# Substitutions in an antibody Fv against the anti-sigma F factor antagonist

Target, the anti-sigma F factor antagonist from Eubacteriales: MNLEFEYIKEDKLLIVKIIAEIDHHTTEKLRRKIDNEITRYMPRKVIFNFDKVSFMDSAGIGMIIGRYKIIKMLGGELEIKNVSRSIRKVFEMSGITKIIKLEEGEVYA

Starting Fv: VH: QVQLVQSGAEVKKPGASVKVSCKASGYTFTRHTISWVRQAPGQGIEWMGWILIGYGKTNYAQKVQGRVTMTTDRSTSTAYMDLRSLRSDDTAVYYCARDSFDFSSSDGDWGGMDVWGQGTTVTVSS VL: DVVMTQSPLSLPVTLGQPASISCRSSQSVVFGFFNLGLNWFQQRPGQSPRRLIYKLSNRSSGVPDRFSGSGSGTDFTLKISRVEAEDVGFYYCMQNLFLPYTFGGGTKVEIK

Modelled complex:
């Protein structure tokens, strides 16, 4: 089980808990499943919960940026929560933190 | 090979409508967006909007909002741009263009508009 | 909307000499390693635009290596190292990071 999804209809909020390393081997399957849920729910907001992600490479960054672009094209917002210190460095070195907010705490209000 | 082929030139009177077609081939039609842009004589390129075919969503530029409808026919891989209540300043060459980003891939080049149609001249004159 | 401002509007060049076109965005469209959002297009006389550069500096397939793109944040440059006769036409920058997609006003390249 690489992903857990929760859709909160009242807020049009899709929560994606990633339970995998995000790399060349996993990104294809991960994005297919995420895109299916985005298409199904057309959410206003998506939260990626990284509390179980210990590793991410450049393919993983590409997957995240691609989902950001799709979500913005749909008029939605993307947030990323519970990023470990090491994964935060990967995001910061990529420059993506300038357009995607990294936040801590509960995945919804 | 990826190709976009547009319908032929149109001459219209003010107040009429025009519908330009854009037939796609060489790729999976529903995995990409189609943008519509126009270029008035001697002018730059103006983005009119796009359709997210796989998601059933459109976004229109404010200047043409209310006068434009973008649709598709998935069975023929054809996109359409319908512009109503034509004015003389709608005289332009209209282009369809594909976004290179494939929604099914994280490895897309994310550049915009990697393939363009040949253009459709629409002339609006009284 | 992100405003894209090109300069110069007209660029007369001598064959074999370098040429440089500037583009400035009203907000950052390129970040870090992932140089998303900045593209360059060429439109030869009587033709459709074609994409030259995507992701700031990547040449599209079939684009000669005399074309190069660079820049950061809000300031971008397209360079032609040695202008050839076939390079005559209009050049446009475009950002596709933020909706709506927006183009620069264009730069006409012509031979002196």
């Amino acid at each position: 089980m690489n992903l857990e999804f929760e859709y909160i209809k009242e807020d049009k909020l899709l929560i994606v808990k990633i339970i995998a390393e995000i790399d060349h081997h996993t990104t294809e399957k991960l994005r297919r499943k995420i895109d299916n849920e985005i298409t199904r729910y057309m959410p206003r907001k998506v939260i990626f919960n990284f509390d179980k992600v210990s590793f991410m490479d450049s393919a993983g960054i590409g997957m995240i940026i691609g989902r950001y672009k799709i979500i913005k094209m749909l008029g939605g917002e993307l947030e990323i929560k519970n990023v470990s210190r090491s994964i935060r460095k990967v995001f910061e070195m990529s420059g993506i933190t300038k357009i995607i907010k990294l936040e801590e705490g509960e995945v919804y209000a | 090979q990826v190709q976009l082929v547009q319908s032929g030139a149109e001459v219209k009177k003010p107040g009429a409508s025009v519908k330009v077609s854009c037939k796609a081939s060489g790729y999976t039609f529903t995995r990409h967006t189609i943008s519509w842009v126009r270029q008035a004589p001697g002018q730059g390129i103006e983005w009119m909007g796009w359709i997210l075919i796989g998601y059933g969503k459109t976004n229109y530029a404010q200047k043409v909002q209310g006068r434009v409808t973008m649709t598709t026919d998935r069975s023929t891989s054809t996109a359409y741009m319908d512009l109503r209540s034509l004015r003389s300043d709608d005289t332009a060459v209209y282009y369809c263009a594909r976004d290179s980003f494939d929604f099914s891939s994280s490895d897309g080049d994310w550049g915009g508009m990697d393939v363009w149609g040949q253009g459709t001249t629409v002339t609006v004159s009284s | 909307d992100v405003v894209m401002t090109q300069s110069p509007l007209s660029l007369p060049v001598t064959l074999g000499q370098p040429a440089s076109i500037s583009c400035r965005s009203s907000q950052s469209v390129v970040f870090g390693f992932f140089n998303l959002g900045l593209n360059w297009f060429q439109q030869r006389p009587g033709q459709s635009p074609r994409r030259l550069i995507y992701k700031l500096s990547n040449r599209s397939s079939g684009v000669p290596d005399r074309f190069s793109g660079s820049g950061s944040g809000t300031d971008f440059t397209l360079k032609i190292s040695r202008v050839e006769a076939e390079d005559v036409g209009f050049y446009y920058c475009m950002q596709n990071l933020f909706l709506p997609y927006t183009f620069g006003g264009g730069t006409k390249v012509e031979i002196k």

The site is mostly helical. At its centre, the target helix from A59 to L74 presents I65, Y68, K69, I70, M73 and L74. Target R31, T39 and M42 flank it on one side, and M93 to I99 on the other. In the starting design, heavy-chain CDR-H2 covers the area around target M73 and L74, CDR-H3 crosses the central helix to reach target R31, and light-chain CDR-L1 meets target I65 and the opposite flank.

All structures and changes in binding described here are computed, with nothing measured at the bench. Residues are numbered sequentially along each chain, not by an antibody scheme. Each mutant is compared with the parent sequence, meaning the best design up to that point.

Mutant 1. Light-chain F33S leaves the modelled interface about as good as before. In the parent sequence, this CDR-L1 phenylalanine rests against target M93, whereas serine only grazes target S58 and A59. The ring therefore seems to contribute little, and the substitution is not kept.

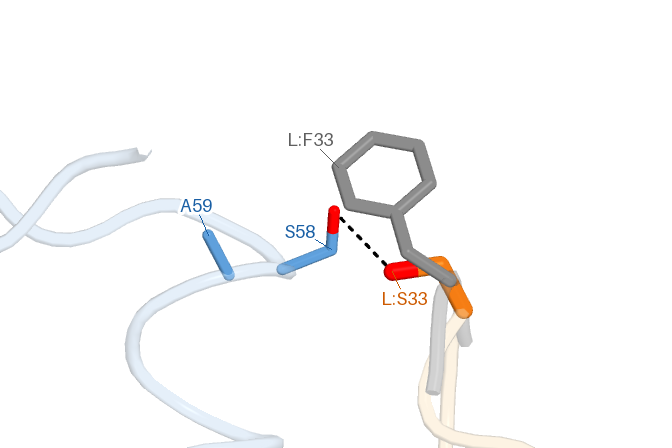
Light-chain F33S near target S58 and A59, with the old binder laid onto the new pose (old side chain gray, new one orange, target residues blue). Throughout, dashed lines are the polar contacts of just the one model drawn; the description keeps to bonds found in a majority of the models.

Mutant 2. Heavy-chain S106D + light-chain F31P + light-chain L97I is predicted to bind about as well as the parent sequence. In CDR-H3, the serine's hydrogen bond to target R31 gives way to a salt bridge, and the aspartate also hydrogen-bonds to target T27 and lies against A59 and M63. In CDR-L1, proline keeps the phenylalanine's contact with target K98 but loses G95 and I99, while the CDR-L3 isoleucine just reaches target I99. Gains and losses may cancel, and none of the substitutions is retained.

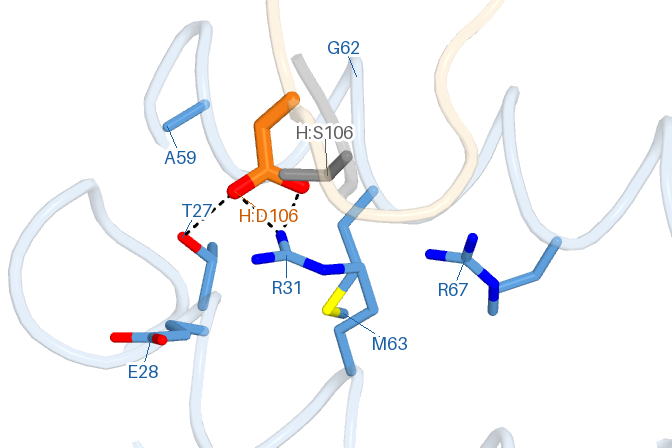
Heavy-chain S106D with target T27, R31, A59 and M63.

Mutant 3. With heavy-chain F103I, the modelled interface improves. This CDR-H3 residue still sits against target I70, and its backbone now hydrogen-bonds to target R67. Heavy-chain W110 gains contact with target Y68, although some packing is lost elsewhere, including that of heavy-chain L52 on target L74. The smaller, branched side chain may let the loop settle more comfortably against the helix. F103I enters the parent sequence.

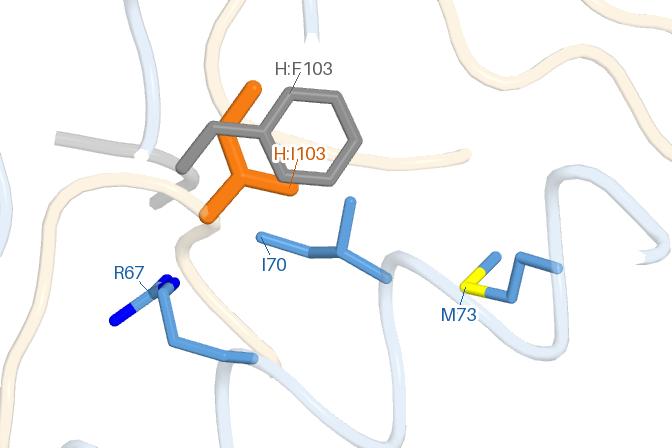
Heavy-chain F103I with target R67, I70 and M73.

Mutant 4. Heavy-chain F101P is predicted to bind far worse. The CDR-H3 phenylalanine lies across target G66, K69 and I70, where the glycine leaves room for a ring, but proline makes no lasting contact. The backbone hydrogen bonds from heavy-chain I103 to target R67 and from heavy-chain S106 to target M63 also disappear. Proline probably distorts the loop as well as emptying the patch, and F101 stays.

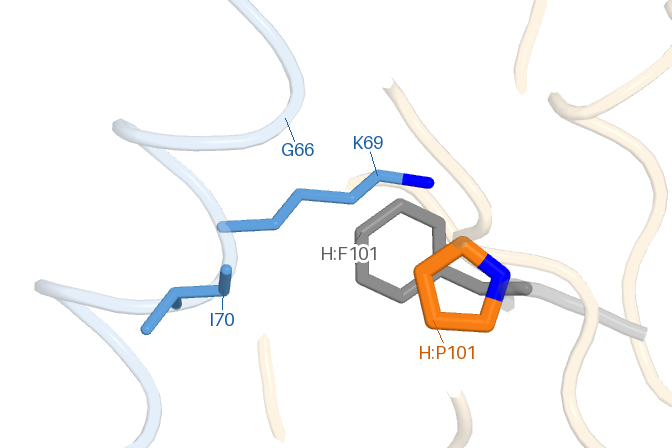
Heavy-chain F101P with target G66, K69 and I70.

Mutant 5. With heavy-chain Y55R, the modelled interface deteriorates sharply. The CDR-H2 tyrosine nestles among target T39, I70 and L74, a largely nonpolar patch that plausibly suits a ring better than a flexible, charged side chain. The mutant cannot be placed reliably on the target, so the arginine's contacts are unknown. It is set aside.

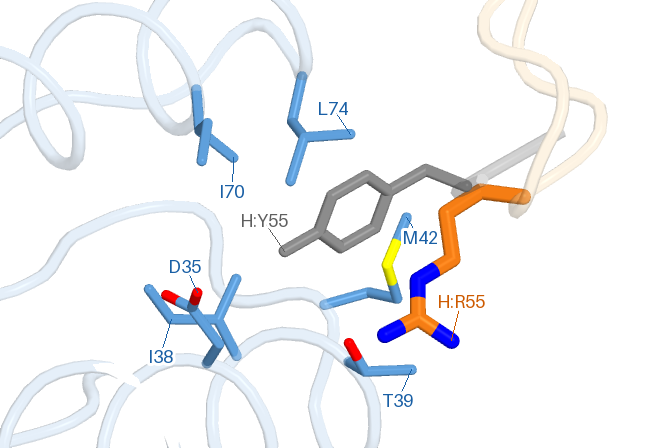
Heavy-chain Y55R laid onto the earlier design's pose, with target T39, M42, I70 and L74.

Mutant 6. Light-chain F33D is predicted to bind worse and is dropped. In the current parent sequence the phenylalanine leans on target S94, which aspartate scarcely reaches. Since serine is tolerated here in mutant 1, losing the ring is unlikely to be the whole cause. A negative charge with no partner at the interface is a more likely cost.

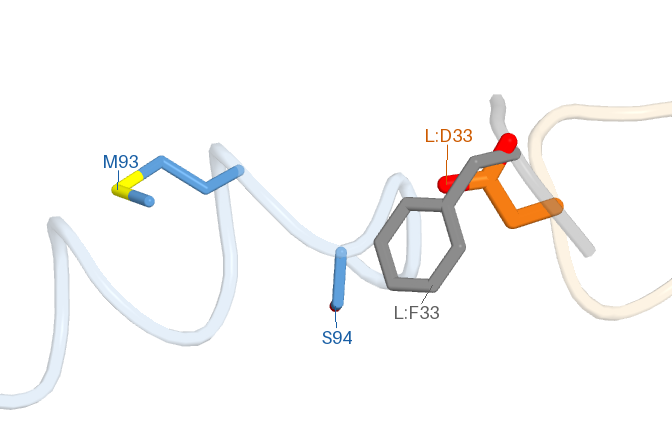
Light-chain F33D with target M93 and S94.

Mutant 7. Light-chain F33N makes no appreciable difference to predicted binding. The ring's packing against target S94 is exchanged for a hydrogen bond between the two backbones. Asparagine is close to aspartate in size but neutral, which supports charge as the problem in mutant 6. The parent sequence is unchanged.

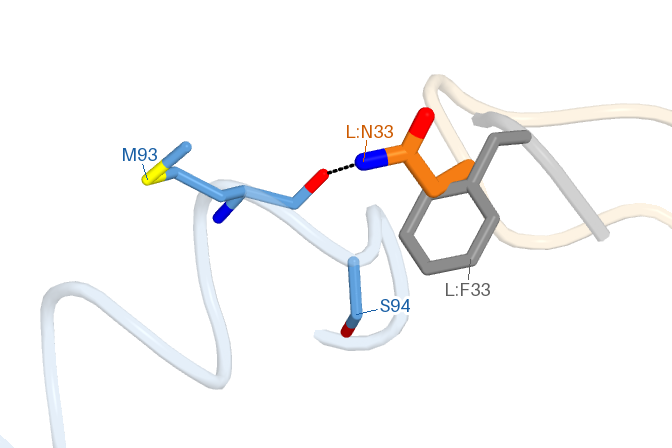
Light-chain F33N with target M93 and S94.

Mutant 8. Heavy-chain Y55R + heavy-chain S106E + light-chain F31Y is predicted to bind much worse. The original residues touch, respectively, the patch around target I70, target M63, and target K98 and I99. No dependable pose emerges to show what their replacements do. Y55R alone is enough for a large drop, so this rejected mutant says little about the other substitutions.

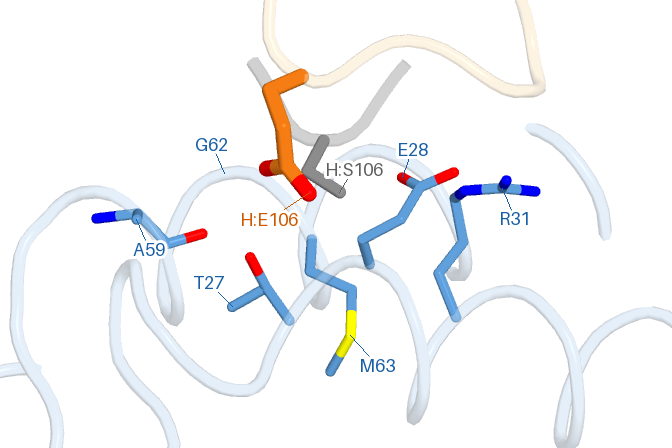
Heavy-chain S106E laid onto the earlier design's pose, with target T27, R31, A59 and M63.

Mutant 9. With heavy-chain S104N + S106R + G108P, the modelled interface deteriorates greatly. Within CDR-H3, N104 preserves the backbone hydrogen bond to target R31. R106 gives up the serine's packing and backbone bond with target M63 and only brushes target T27 and E28, while P108 loses the glycine's faint contact with target G62, I65 and G66. Arginine may be unwelcome near target R31, or proline may strain the loop, but their effects cannot be separated. None is carried forward.

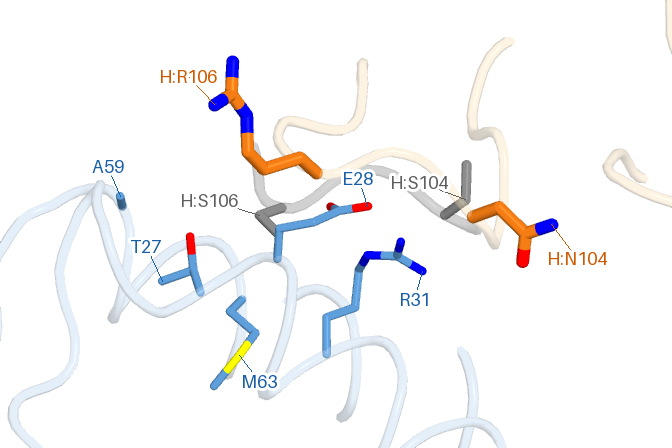
Heavy-chain S106R and S104N with target T27, E28, R31 and M63.

Mutant 10. Heavy-chain T33V is predicted to bind much like the parent sequence and is not adopted. Threonine and valine have similar shapes, and either one touches target M73 from CDR-H1. The hydroxyl appears to be dispensable.

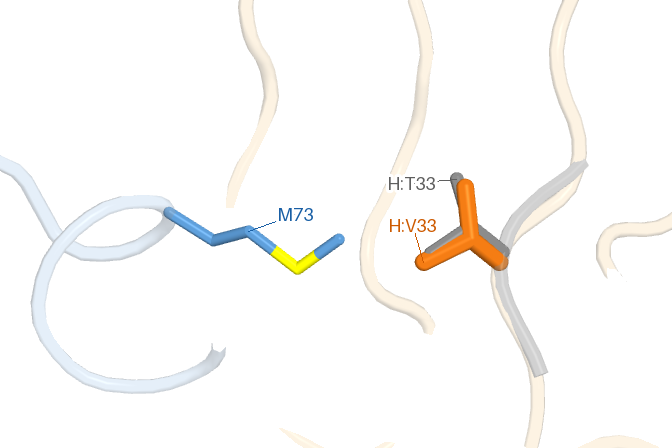
Heavy-chain T33V with target M73.

Mutant 11. Light-chain F34L is predicted to bind better. The CDR-L1 phenylalanine contacts target I61, I65 and S94. Leucine lets go of I61, keeps I65 and S94, and adds target G95 and I96. A smaller, more adaptable hydrophobic side chain seems to fit better between the central helix and this flank. F34L joins the parent sequence.

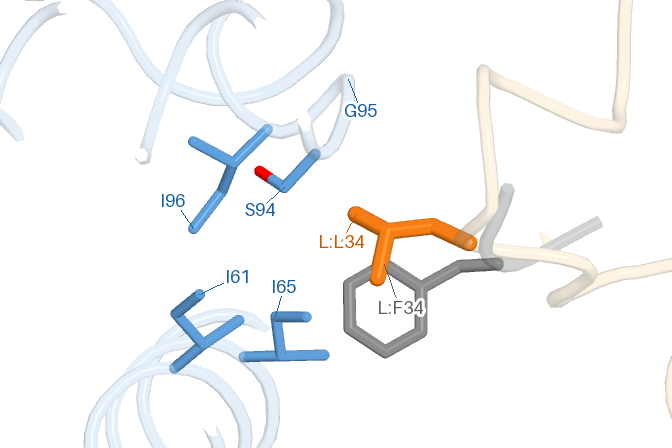
Light-chain F34L with target I61, I65, S94, G95 and I96.

Mutant 12. With heavy-chain G54K + light-chain F33L + light-chain L97F, the modelled interface improves. In CDR-L3, where leucine has no stable contact, F97 lies against target Y68 and I99 and makes a backbone hydrogen bond to target K72. Light-chain L33 loses target M93 but stays on S94 and bonds to its backbone. Heavy-chain K54, replacing a CDR-H2 glycine without steady contacts, only skims target T39. The new aromatic packing is a plausible contributor, but no mutant isolates it. All three substitutions pass into the parent sequence.

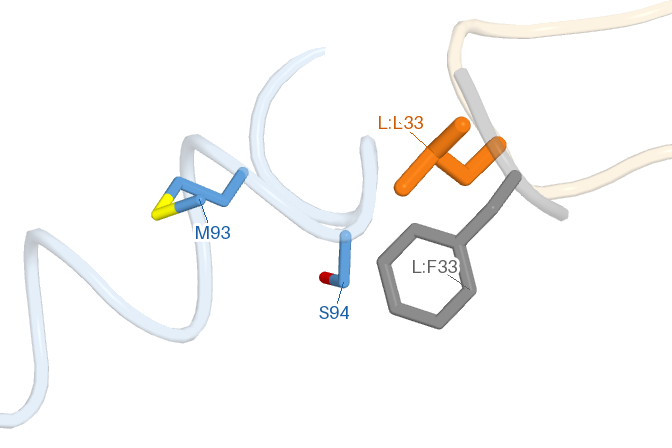
Light-chain F33L with target M93 and S94.

Mutant 13. With light-chain L36F, the modelled interface deteriorates. The CDR-L1 leucine sits on target I65, whereas the ring meets target K69 instead. Heavy-chain W110 loses target Y68, and light-chain L34 loses its backbone hydrogen bond with target S94. The extra bulk may disturb its neighbours, and L36 remains.

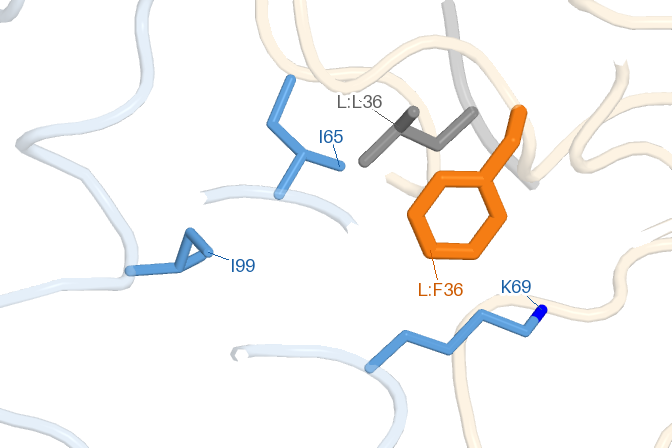
Light-chain L36F with target I65, K69 and I99.

Mutant 14. Heavy-chain W110F is predicted to bind worse. The CDR-H3 tryptophan spans target I65, Y68 and K69, while phenylalanine touches G66 in place of Y68. The backbone hydrogen bond from light-chain F97 to target K72 also goes. The larger indole probably supplies the reach to target Y68, and it is retained.

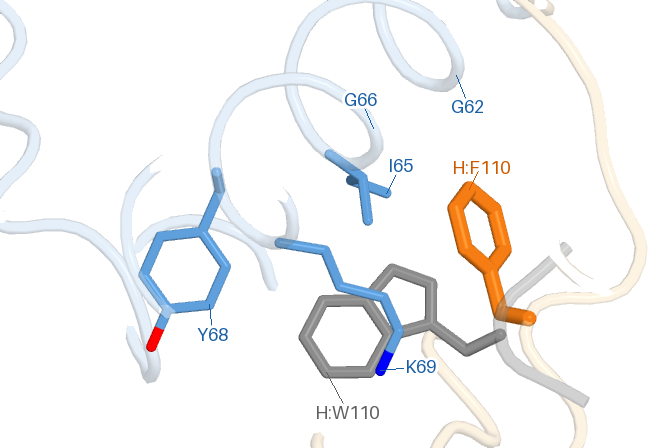
Heavy-chain W110F with target I65, G66, Y68 and K69.

Mutant 15. Heavy-chain T33V, made on the updated parent sequence, again leaves predicted binding essentially level. Valine takes over the threonine's contact with target M73. Heavy-chain F101 now touches that methionine too, without evident benefit, and T33 stays.

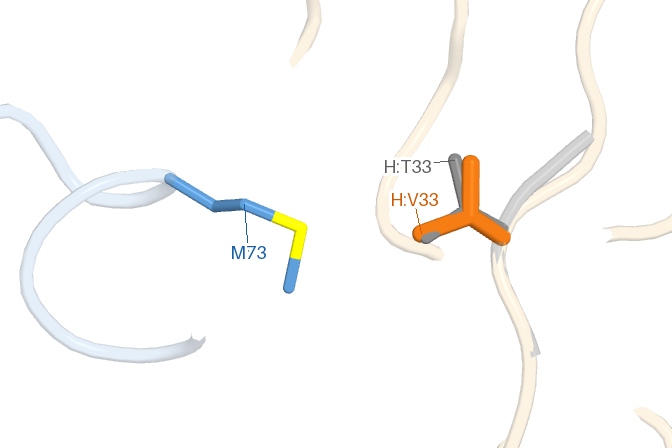
Heavy-chain T33V beside target M73.

Mutant 16. Heavy-chain W110F + light-chain L36F + light-chain S60A is predicted to bind worse and is discarded. As in mutant 14, heavy-chain F110 trades target Y68 for G66, and light-chain F97 loses its bond to target K72. Light-chain F36 stays on target I65 this time, and CDR-L2 position 60 has no consistent contact as either serine or alanine. The result agrees with the cost of each phenylalanine substitution alone.

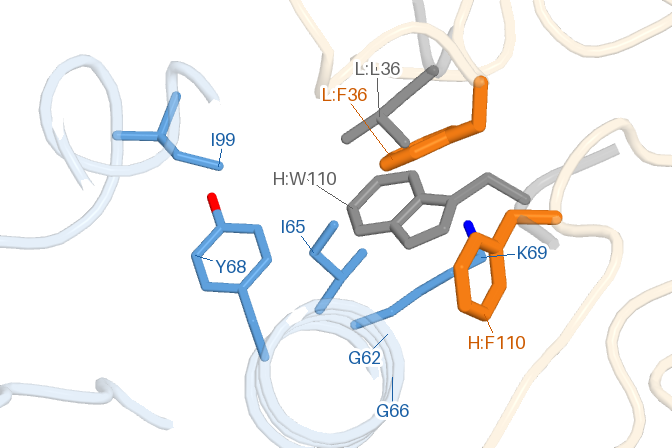
Heavy-chain W110F and light-chain L36F with target I65, G66, Y68, K69 and I99.

Mutant 17. With heavy-chain Y55K, the modelled interface deteriorates severely. The tyrosine hydrogen-bonds to target T39 and fits against T39, M42, I70 and L74. Lysine holds only T39, touching it and bonding to its backbone. The pose shifts, and heavy-chain F101 leaves target G66 and K69. Together with Y55R, this suggests that a long cationic side chain cannot replace the ring as an anchor, and Y55 is kept.

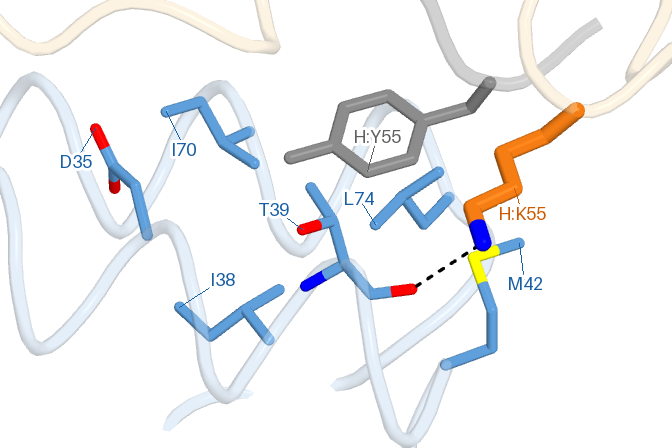
Heavy-chain Y55K with target T39, M42, I70 and L74.

The best design is mutant 12, which carries heavy-chain G54K + F103I and light-chain F33L + F34L + L97F. It is predicted to bind far better than the starting Fv, and its interface is modelled with confidence.

Final Fv: VH: QVQLVQSGAEVKKPGASVKVSCKASGYTFTRHTISWVRQAPGQGIEWMGWILIKYGKTNYAQKVQGRVTMTTDRSTSTAYMDLRSLRSDDTAVYYCARDSFDISSSDGDWGGMDVWGQGTTVTVSS VL: DVVMTQSPLSLPVTLGQPASISCRSSQSVVFGLLNLGLNWFQQRPGQSPRRLIYKLSNRSSGVPDRFSGSGSGTDFTLKISRVEAEDVGFYYCMQNFFLPYTFGGGTKVEIK

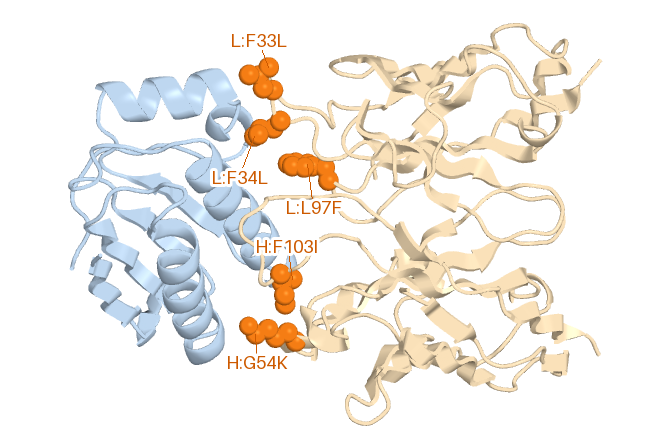
The whole final complex, with the target pale blue, the binder pale orange and the side chains that differ from the start as orange spheres.

Against this target, the predictions favor aromatic anchors along the central helix. These are heavy-chain Y55 on target T39, M42, I70 and L74, heavy-chain F101 over target G66, K69 and I70, and heavy-chain W110 across target I65, Y68 and K69. Beside them, aliphatic side chains fare better than phenylalanine: isoleucine at heavy-chain 103, and leucine at light-chain 34 and 36. Phenylalanine at light-chain 97 extends the packing to target Y68 and I99, though its support comes only from a combined mutant.

The favored design also has backbone hydrogen bonds from CDR-H3 to target R31, M63 and R67, and from CDR-L1 to target S94. Light-chain 33 accepts a range of neutral side chains, and heavy-chain 33 takes threonine or valine. The predictions argue against lysine or arginine at heavy-chain 55, proline at heavy-chain 101, a smaller ring at heavy-chain 110, added bulk at light-chain 36 and aspartate at light-chain 33.